Engineer: One residue stands out at this site: the target's only tryptophan, sitting in a loop. The target is a BrnT family toxin from the Terrabacteria group, and the binder is a nanobody. These are the sequences we start from.
Target: MLYIEELIWDERNIEHIAMHTISRDEVEEVCYSEPLVRRARNELLAVYGQTESGRYLMVFLARRGRGIYYPVTARNMVDSERKAYHRAKGR
Starting nanobody: EVQLAESGGGLVEPGGSLRLSCAASGRTEEIYRSGWGRQAPGKQRELVATISNSGSTNYVDSVKGRFTISRDNAKNTVYLQMNSLKPEDTAVYYCNAVSDISNGRSRFSWGQGTQVTVSS

Co-folded model of the target and the binder:
Amino acid sequence: MLYIEELIWDERNIEHIAMHTISRDEVEEVCYSEPLVRRARNELLAVYGQTESGRYLMVFLARRGRGIYYPVTARNMVDSERKAYHRAKGR
Amino acid sequence: EVQLAESGGGLVEPGGSLRLSCAASGRTEEIYRSGWGRQAPGKQRELVATISNSGSTNYVDSVKGRFTISRDNAKNTVYLQMNSLKPEDTAVYYCNAVSDISNGRSRFSWGQGTQVTVSS
């Protein structure tokens, strides 16, 4: 599991993620809830999880140090991703 | 930095109630979101409830209508009122806080936990 101690926020990533109707709080909820993690392009990590309200999100993180990550973007999972997520979490 | 101390855990019968407290100390002015998580034996830790500086609250579905999170800003204390307790609620309950430390970083802090046991 990914160990996240700190997330780095600036105006750029907050505004970019908000364009997908996703808040800083929702990203933190996903990262905090023992998410499913996969490697993605450009050295990013794709982090799959649910918010407290039940939204299924995918968050893309760039590593900035040990335990320190920068959320680059986030979006809702599509149906196939939600199904795969449930299968992985059920195990 | 922030230190969190939980209290109020214990042994309770199904249907009973408990009130957990989380006292924050240190750089508490940096906290913008507080909450409770729990970890049952052999399971991963899960979030239970959160409260923001504006007082906005969120709960996971399994506790909605039974648990209430609240805050006393004068005491830097967050509470979790747990009603209608079930054996499934048995876990170590951890207080947490998200702080906005300098340079736009958010830092996750956790307490050491308090045991809640709901015996059948």
What does the nanobody do around that tryptophan?

Analyst: The tryptophan is W9, counting straight along the chain, as we do for the nanobody too. The binder's G104, in the CDR3 loop, pairs with it backbone to backbone. On either side, the binder's R105 and R107 form salt bridges with the target's E6, S106 bonds to L7 and E28, and F108 rests on I4, L7, E28 and Y32. From CDR1, R33 reaches D25. Keep in mind that the structures and the verdicts on binding are all computed, not measured, so whether any of these designs really binds is unknown.

Engineer: Start in the middle of CDR3, then. S106 has a backbone pairing with the target's L7 and a hydrogen bond to its E28. Does S106K reduce binding to the target?

Analyst: Yes, the prediction is a large drop, so the starting nanobody remains the best design so far. Serine is small and polar, and it serves both L7 and E28. The model finds no reliable position for K106, so its new contacts can't be read. Lysine's charge should be welcome near E28, so its length is the likelier problem in a spot that holds a small side chain.

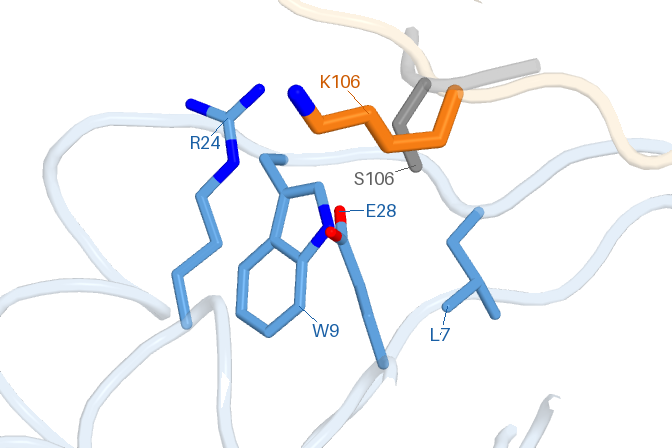
Close-up of S106K, with the old side chain in gray, the new one in orange and the target's L7, W9, R24 and E28 in blue. The close-ups each come from a single predicted structure, whose polar contacts are dashed; the text goes by what most predictions agree on, which may be fewer bonds.

Engineer: Now CDR1. R33 makes a salt bridge with the target's D25. I'm thinking about R33Y for the binder. Worth it?

Analyst: Probably not; binding is predicted to fall, and the replacement is dropped. Arginine's positive charge answers the acidic D25, with E28 and E29 close by. Tyrosine is polar but carries no charge, so it can't form that salt bridge, which is a plausible reason for the loss. Where Y33 itself ends up is uncertain.

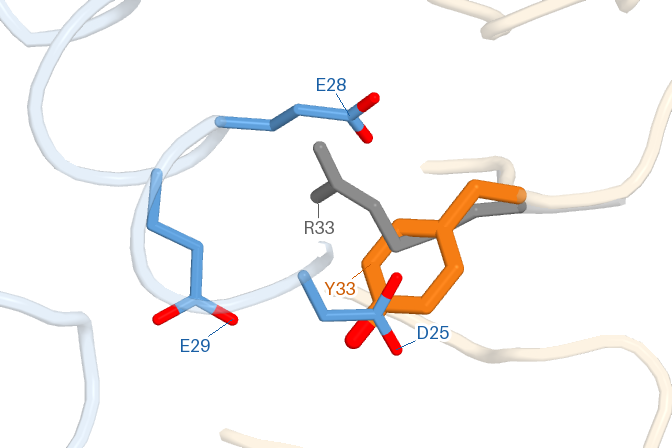
Close-up of R33Y, laid onto the earlier design's pose, with the target's D25, E28 and E29.

Engineer: Back to CDR3, where R105 pairs with the target's E6, on a strand. Rate R105M as positive, negative, or null for affinity.

Analyst: Negative, most likely, so R105 stays. Methionine is long and greasy, which might suit the nearby I8 and I68, but it has no charge to offer E6. The lost salt bridge is the simplest explanation, though the model doesn't place M105 with any confidence.

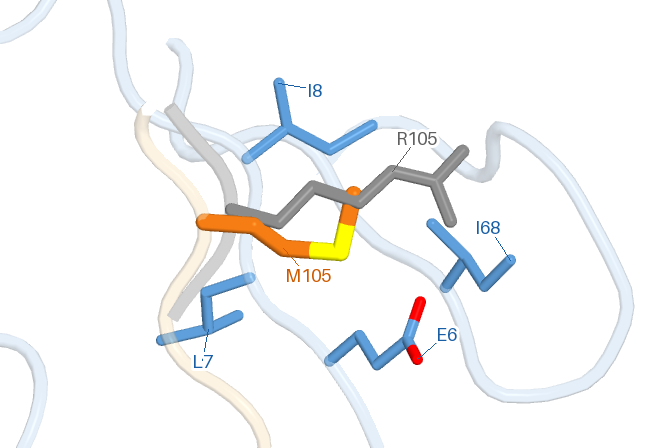
Close-up of R105M, with the target's E6, L7, I8 and I68.

Engineer: Next door is G104, the residue paired with W9 through its backbone. Does G104L reduce binding to the target?

Analyst: No, binding is predicted to hold at about the same level, and since that is no improvement, G104 is kept. L104 preserves the backbone pairing with W9 and adds side-chain contact with that same tryptophan. Elsewhere, the binder's R105 now touches I8, and S106 bonds to R24. Greasy leucine against an aromatic ring is reasonable chemistry, yet the contacts don't show why these additions bring no predicted gain.

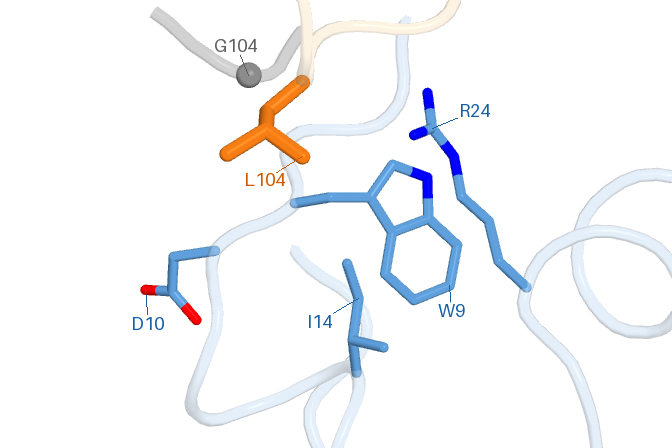
Close-up of G104L, with the target's W9, D10, I14 and R24.

Engineer: What about changing that glycine together with the serine two places on? I'm thinking about G104P/S106G for the binder. Worth it?

Analyst: Probably not; binding is predicted to fall a long way, and the best design so far is unchanged. Both positions pair with the target through their backbones, G104 with W9 and S106 with L7. Proline has no backbone NH to give and is rigid, while glycine removes the serine side chain that bonds to E28. Either change could hurt, but they come together, so the loss can't be assigned to one of them. Neither new residue has a dependable position.

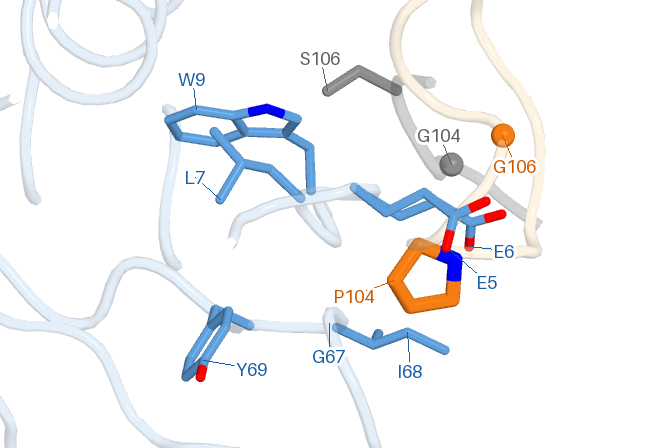
Close-up of G104P/S106G, laid onto the earlier design's pose, with the target's E5, E6, L7, W9, G67, I68 and Y69.

Engineer: A97 sits near the start of CDR3 and only grazes the target's Y32. Rate A97M as positive, negative, or null for affinity.

Analyst: Null, most likely, so A97 remains. The larger M97 finds no lasting contact with the target. Other binder residues do shift: Q44 touches K89, and R105 reaches I8 and I68. A side chain that points at little has little to gain from size, which fits the flat prediction.

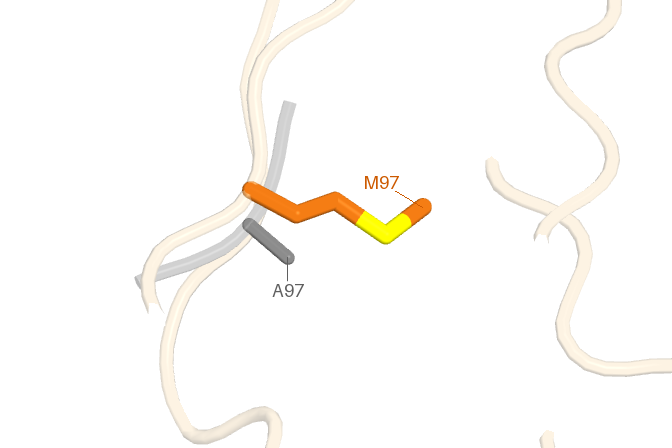
Close-up of A97M, where no target residue is close enough to be drawn.

Engineer: Let me return to S106 with something aromatic, since W9 is nearby. Does S106F reduce binding to the target?

Analyst: Yes, it is predicted to reduce it severely, and the serine stays. Phenylalanine is bulky and has no polar group to replace the serine's bond with E28. Lysine also fails here in the model despite its charge, so the shared problem is probably size. As with lysine, the new side chain's position is unclear.

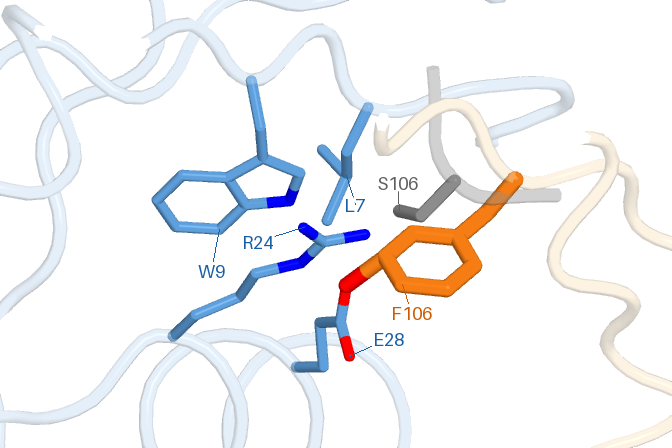
Close-up of S106F, with the target's L7, W9, R24 and E28.

Engineer: And R33 again, this time with a purely greasy ring. I'm thinking about R33F for the binder. Worth it?

Analyst: Probably not; a large fall in binding is predicted, and R33 is retained. Phenylalanine gives up the salt bridge with D25 and brings no polar group to an acidic patch. Tyrosine, equally uncharged, is also predicted to lose, which again points to the missing positive charge. F33's own placement can't be trusted.

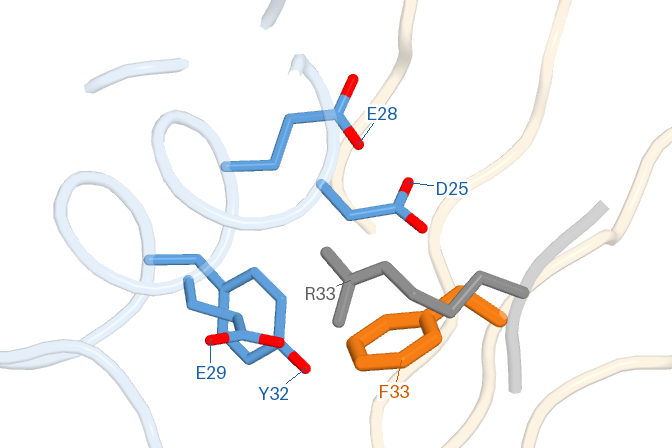
Close-up of R33F, with the target's D25, E28, E29 and Y32.

Engineer: Here is another pair in CDR3. D100 just brushes the target's R24, and S106 holds L7 and E28. Rate D100S/S106Y as positive, negative, or null for affinity.

Analyst: Negative, most likely, and by a wide margin, so neither replacement is kept. D100 has little contact to lose, whereas S106 has several bonds at stake, and tyrosine is far larger than serine. That makes the second change the natural suspect, but this mutant doesn't separate the two, and the model is unsure of both new side chains.

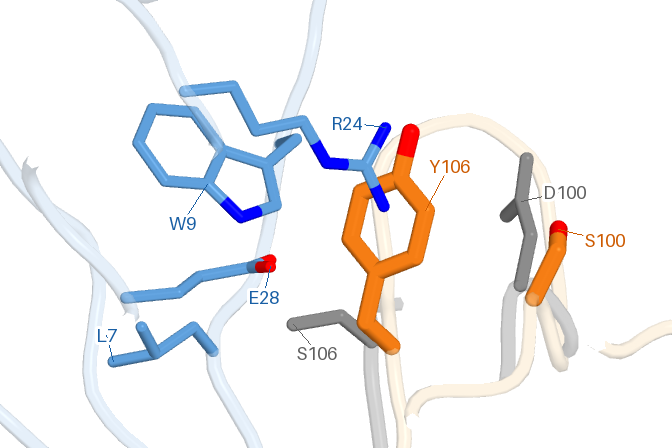
Close-up of D100S/S106Y, laid onto the earlier design's pose, with the target's L7, W9, R24 and E28.

Engineer: Let me pair position 100 with CDR2, where N58 lies against the target's E52. Does N58F/D100N reduce binding to the target?

Analyst: No, it is predicted to increase it, and the pair is carried forward in a new best design so far. F58 still lies against E52, now with a broader surface. N100 forms a hydrogen bond with R24, where the aspartate only brushed past. Nearby, R105 gains contact with I8, and S106 picks up bonds to W9 and R24. The wider ring and the new bond may both help, but the changes arrive together, so neither can claim the gain.

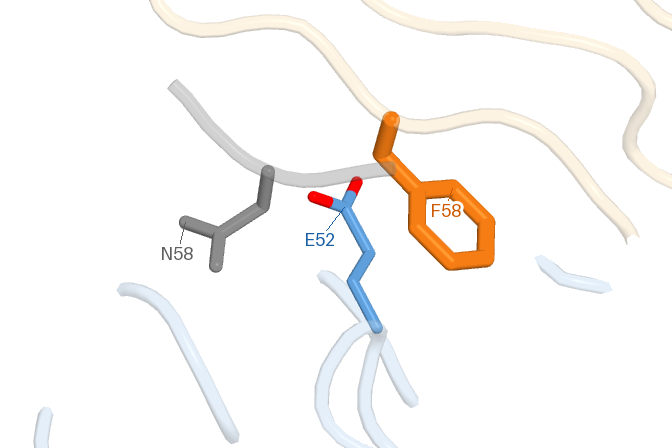
Close-up of N58F, from the mutant N58F/D100N, with the target's E52.

Engineer: In that design R33 has moved, and its salt bridges now go to the target's E29 and E52. I'm thinking about R33E for the binder. Worth it?

Analyst: Probably not; binding is predicted to drop sharply, so the arginine stays. Glutamate puts a negative charge among D25, E28, E29 and E52, all negative themselves. Repulsion in place of attraction is the likely reason, even though E33 has no firm position in the model.

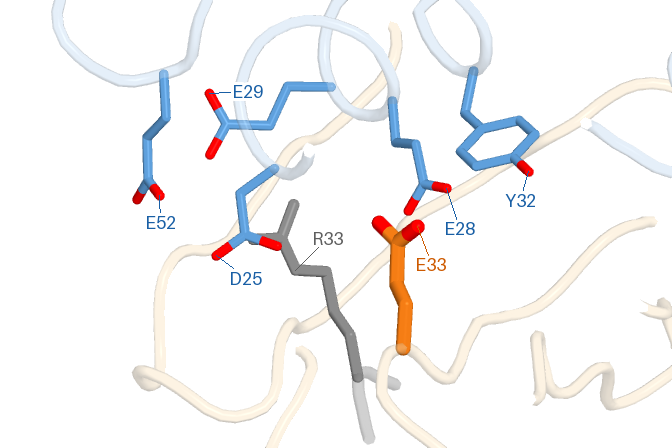
Close-up of R33E, with the target's D25, E28, E29, Y32 and E52.

Engineer: R105 now pairs with the target's E6 and also rests on I8. Lysine would keep the charge. Rate R105K as positive, negative, or null for affinity.

Analyst: Negative, most likely, and strongly so; R105 is kept. A positive charge alone doesn't seem to be enough here. Arginine's broader, flatter head may be better at serving E6 while lying along I8. That is tentative, because K105 is not placed reliably, and the contacts don't explain so large a loss.

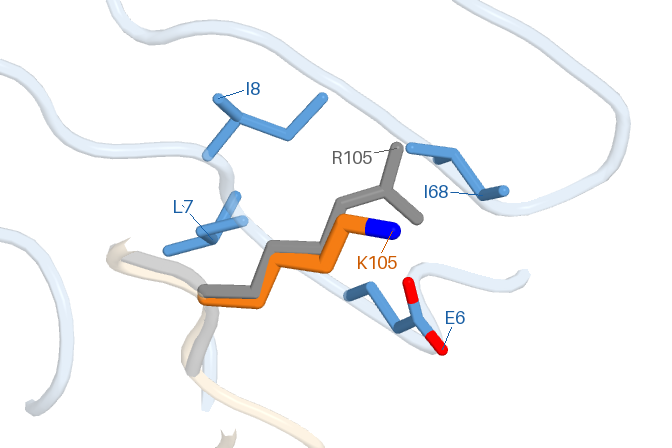
Close-up of R105K, with the target's E6, L7, I8 and I68.

Engineer: S106 now bonds to the target's L7, W9, R24 and E28. Does R33A/S106W reduce binding to the target?

Analyst: Yes, the predicted loss is large, and the best design so far stands. Alanine removes the charge that faces E29 and E52, and tryptophan puts the bulkiest side chain of all where a small serine makes several bonds. Both changes look costly, but the mutant can't show how much each contributes. The model settles on no clear position for either.

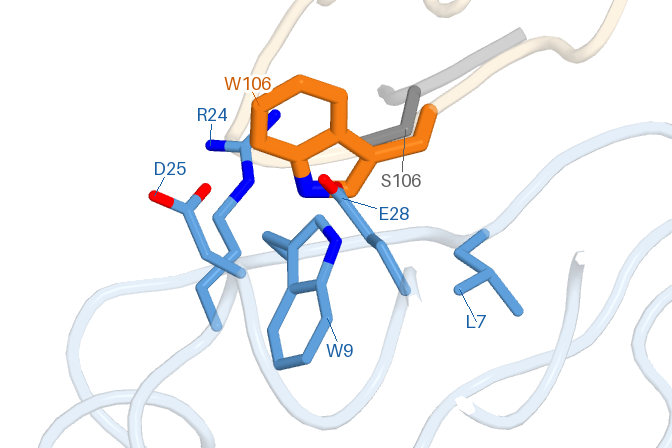
Close-up of R33A/S106W, laid onto the earlier design's pose, with the target's L7, W9, R24, D25 and E28.

Engineer: N103 is in the same loop, just before G104, and barely meets W9. I'm thinking about N103G for the binder. Worth it?

Analyst: Probably, yes. A large gain in binding is predicted, and N103G joins the best design so far. G103 itself makes no lasting contact, so any benefit has to be indirect. S106 gains hydrogen bonds to the target's Y32 through both its backbone and its side chain. In exchange, L47 and N96 let go of Y32, and T50 no longer rests on E52. Glycine, with no side chain, may let the loop settle differently, though the contacts can't prove it.

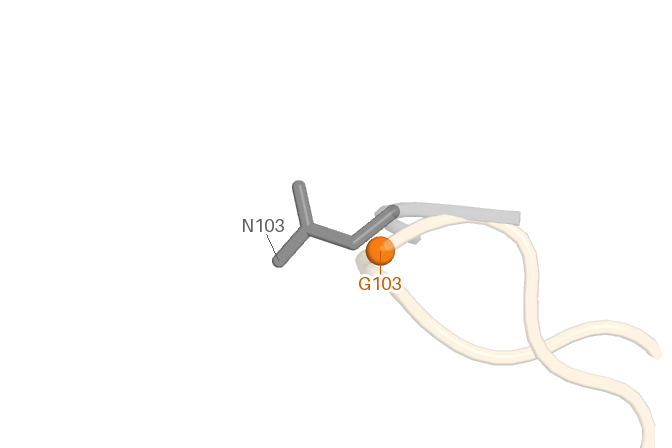
Close-up of N103G, where no target residue is close enough to be drawn.

Engineer: At the far end of CDR3, F108 pairs with the target's E5 through its backbone and lies on Y32. Rate F108Y as positive, negative, or null for affinity.

Analyst: Negative, most likely, and heavily so; F108 remains. On paper Y108 looks good: it keeps the E5 pairing, touches I4, E5, L7 and Y32, and bonds to E28. The binder's T50 and N96 also move onto Y32. But S106 loses both of its bonds to Y32, which may be part of the cost. The contacts don't otherwise account for a drop this size.

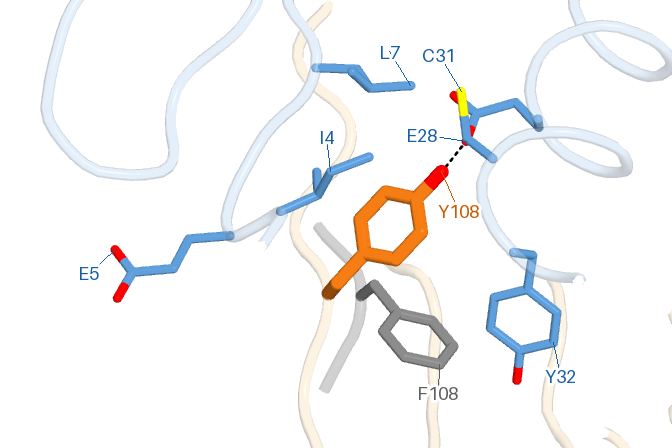
Close-up of F108Y, with the target's I4, E5, L7, E28, C31 and Y32.

Engineer: The loop around G104 has changed since we first looked at leucine there. Does G104L reduce binding to the target now?

Analyst: Yes, this time a large reduction is predicted, so the glycine stays. L104 still pairs with W9 through its backbone, and the binder's G103 even adds a backbone bond to R24. The side-chain contact with W9 seen in the earlier leucine mutant is absent. Leucine's bulk may suit this version of the loop less well, but the contacts alone don't explain the result.

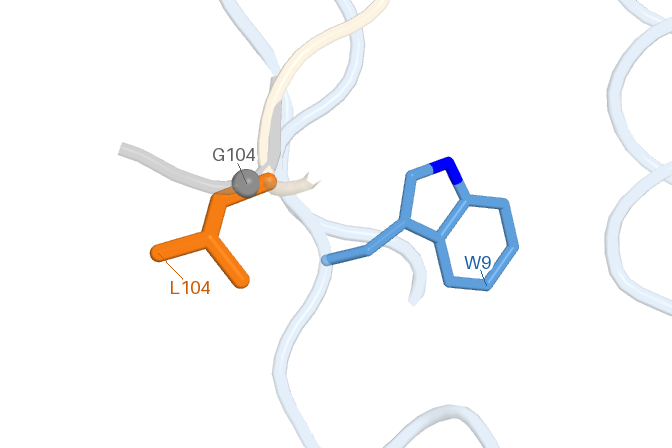
Close-up of G104L in the later design, with the target's W9.

Engineer: Over to CDR2, where F58 lies against the target's E52. I'm thinking about F58M for the binder. Worth it?

Analyst: Probably not; binding is predicted to fall, and F58 is kept. M58 touches the same glutamate, and the binder's E46 gains a backbone bond to E34, so the list of contacts shows no obvious loss. One possibility is that a rigid, flat ring covers E52 better than a flexible methionine chain.

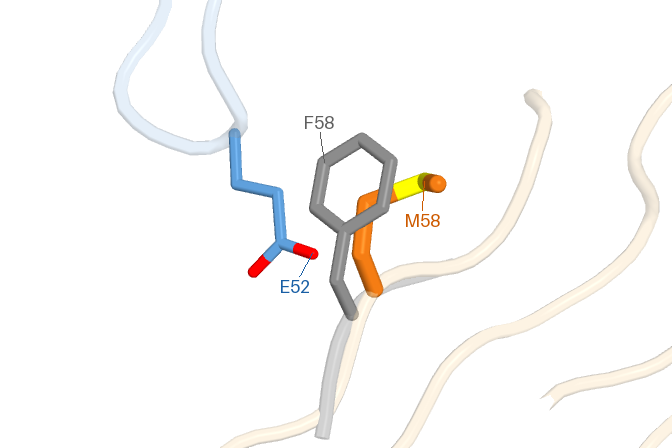
Close-up of F58M, with the target's E52.

Engineer: Then position 108 again, with something polar but not aromatic. Rate F108Q as positive, negative, or null for affinity.

Analyst: Positive, most likely, and the replacement is carried forward. Q108 keeps the backbone pairing with the target's E5 and still touches Y32. It adds contact with Y3, and its side chain bonds to the backbone of I4. Away from the site of the change, the binder's L47 now rests on S33. Glutamine's polar end offers a bond that phenylalanine can't, which is a reasonable explanation for the gain.

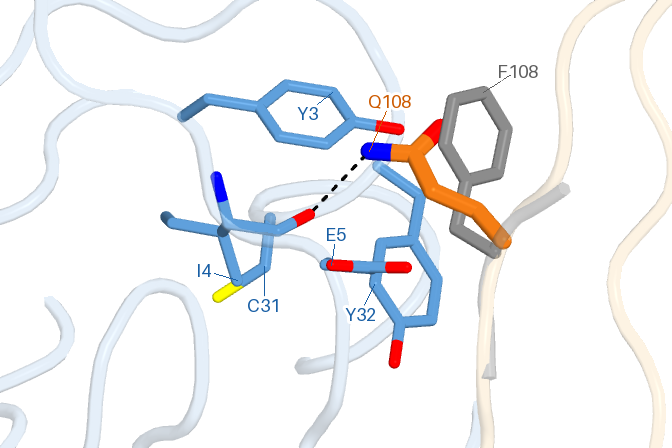
Close-up of F108Q, with the target's Y3, I4, E5, C31 and Y32.

Engineer: So which design comes out on top overall?

Analyst: This last one, which carries N58F/D100N/N103G/F108Q and is predicted to bind far better than the starting nanobody.
Final nanobody: EVQLAESGGGLVEPGGSLRLSCAASGRTEEIYRSGWGRQAPGKQRELVATISNSGSTFYVDSVKGRFTISRDNAKNTVYLQMNSLKPEDTAVYYCNAVSNISGGRSRQSWGQGTQVTVSS

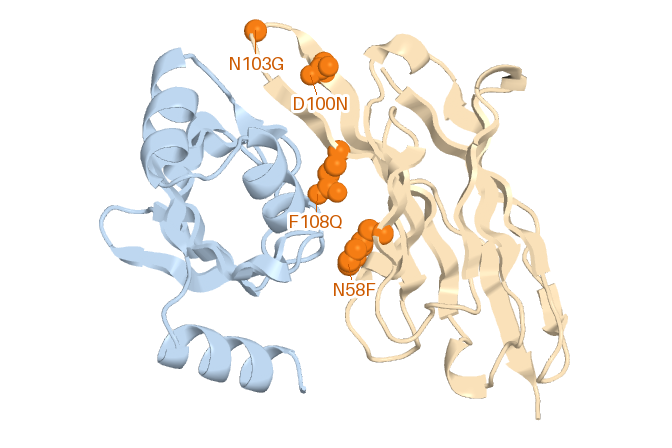
The whole final complex, with the target in pale blue, the binder in pale orange and the side chains that differ from the start as orange spheres.

Engineer: What does this target want from a binder, then?

Analyst: Mostly, the predictions favor a CDR3 loop that runs along the target's stretch from Y3 to W9, with positive charge placed against its acidic residues. At 33, they favor arginine, which faces E29 and E52 in the final design; tyrosine, phenylalanine and glutamate all lose, and alanine loses alongside a second change. At 105, they favor arginine again, next to E6 and I8. Neither lysine's charge nor methionine's greasy length replaces it.

At 106, a small polar serine is favored. Lysine and phenylalanine each do badly alone, and tyrosine, tryptophan and glycine do badly in pairs, so avoid bulk there and be cautious about removing the hydroxyl.

Glycine is favored at 103, and it is the safer choice at 104, where leucine is harmless in the first design but costly in the later one. At 108, glutamine beats phenylalanine, while tyrosine falls well short, so polarity alone isn't the rule.

At 58, phenylalanine is preferred to methionine against E52. Its advantage over asparagine is less certain, because it arrives together with N100, which bonds to R24.

Engineer: And the contacts we never change?

Analyst: R107 with E6, R45 with E34, T50 with E52 and Y32 of the binder with E28 are all present in the final model. They fit the same picture of positive or polar groups facing acidic ones, but no mutant tests them. It makes sense to leave them alone, and not to judge a replacement by its number of contacts: F108Y gains several and is still predicted to bind much worse.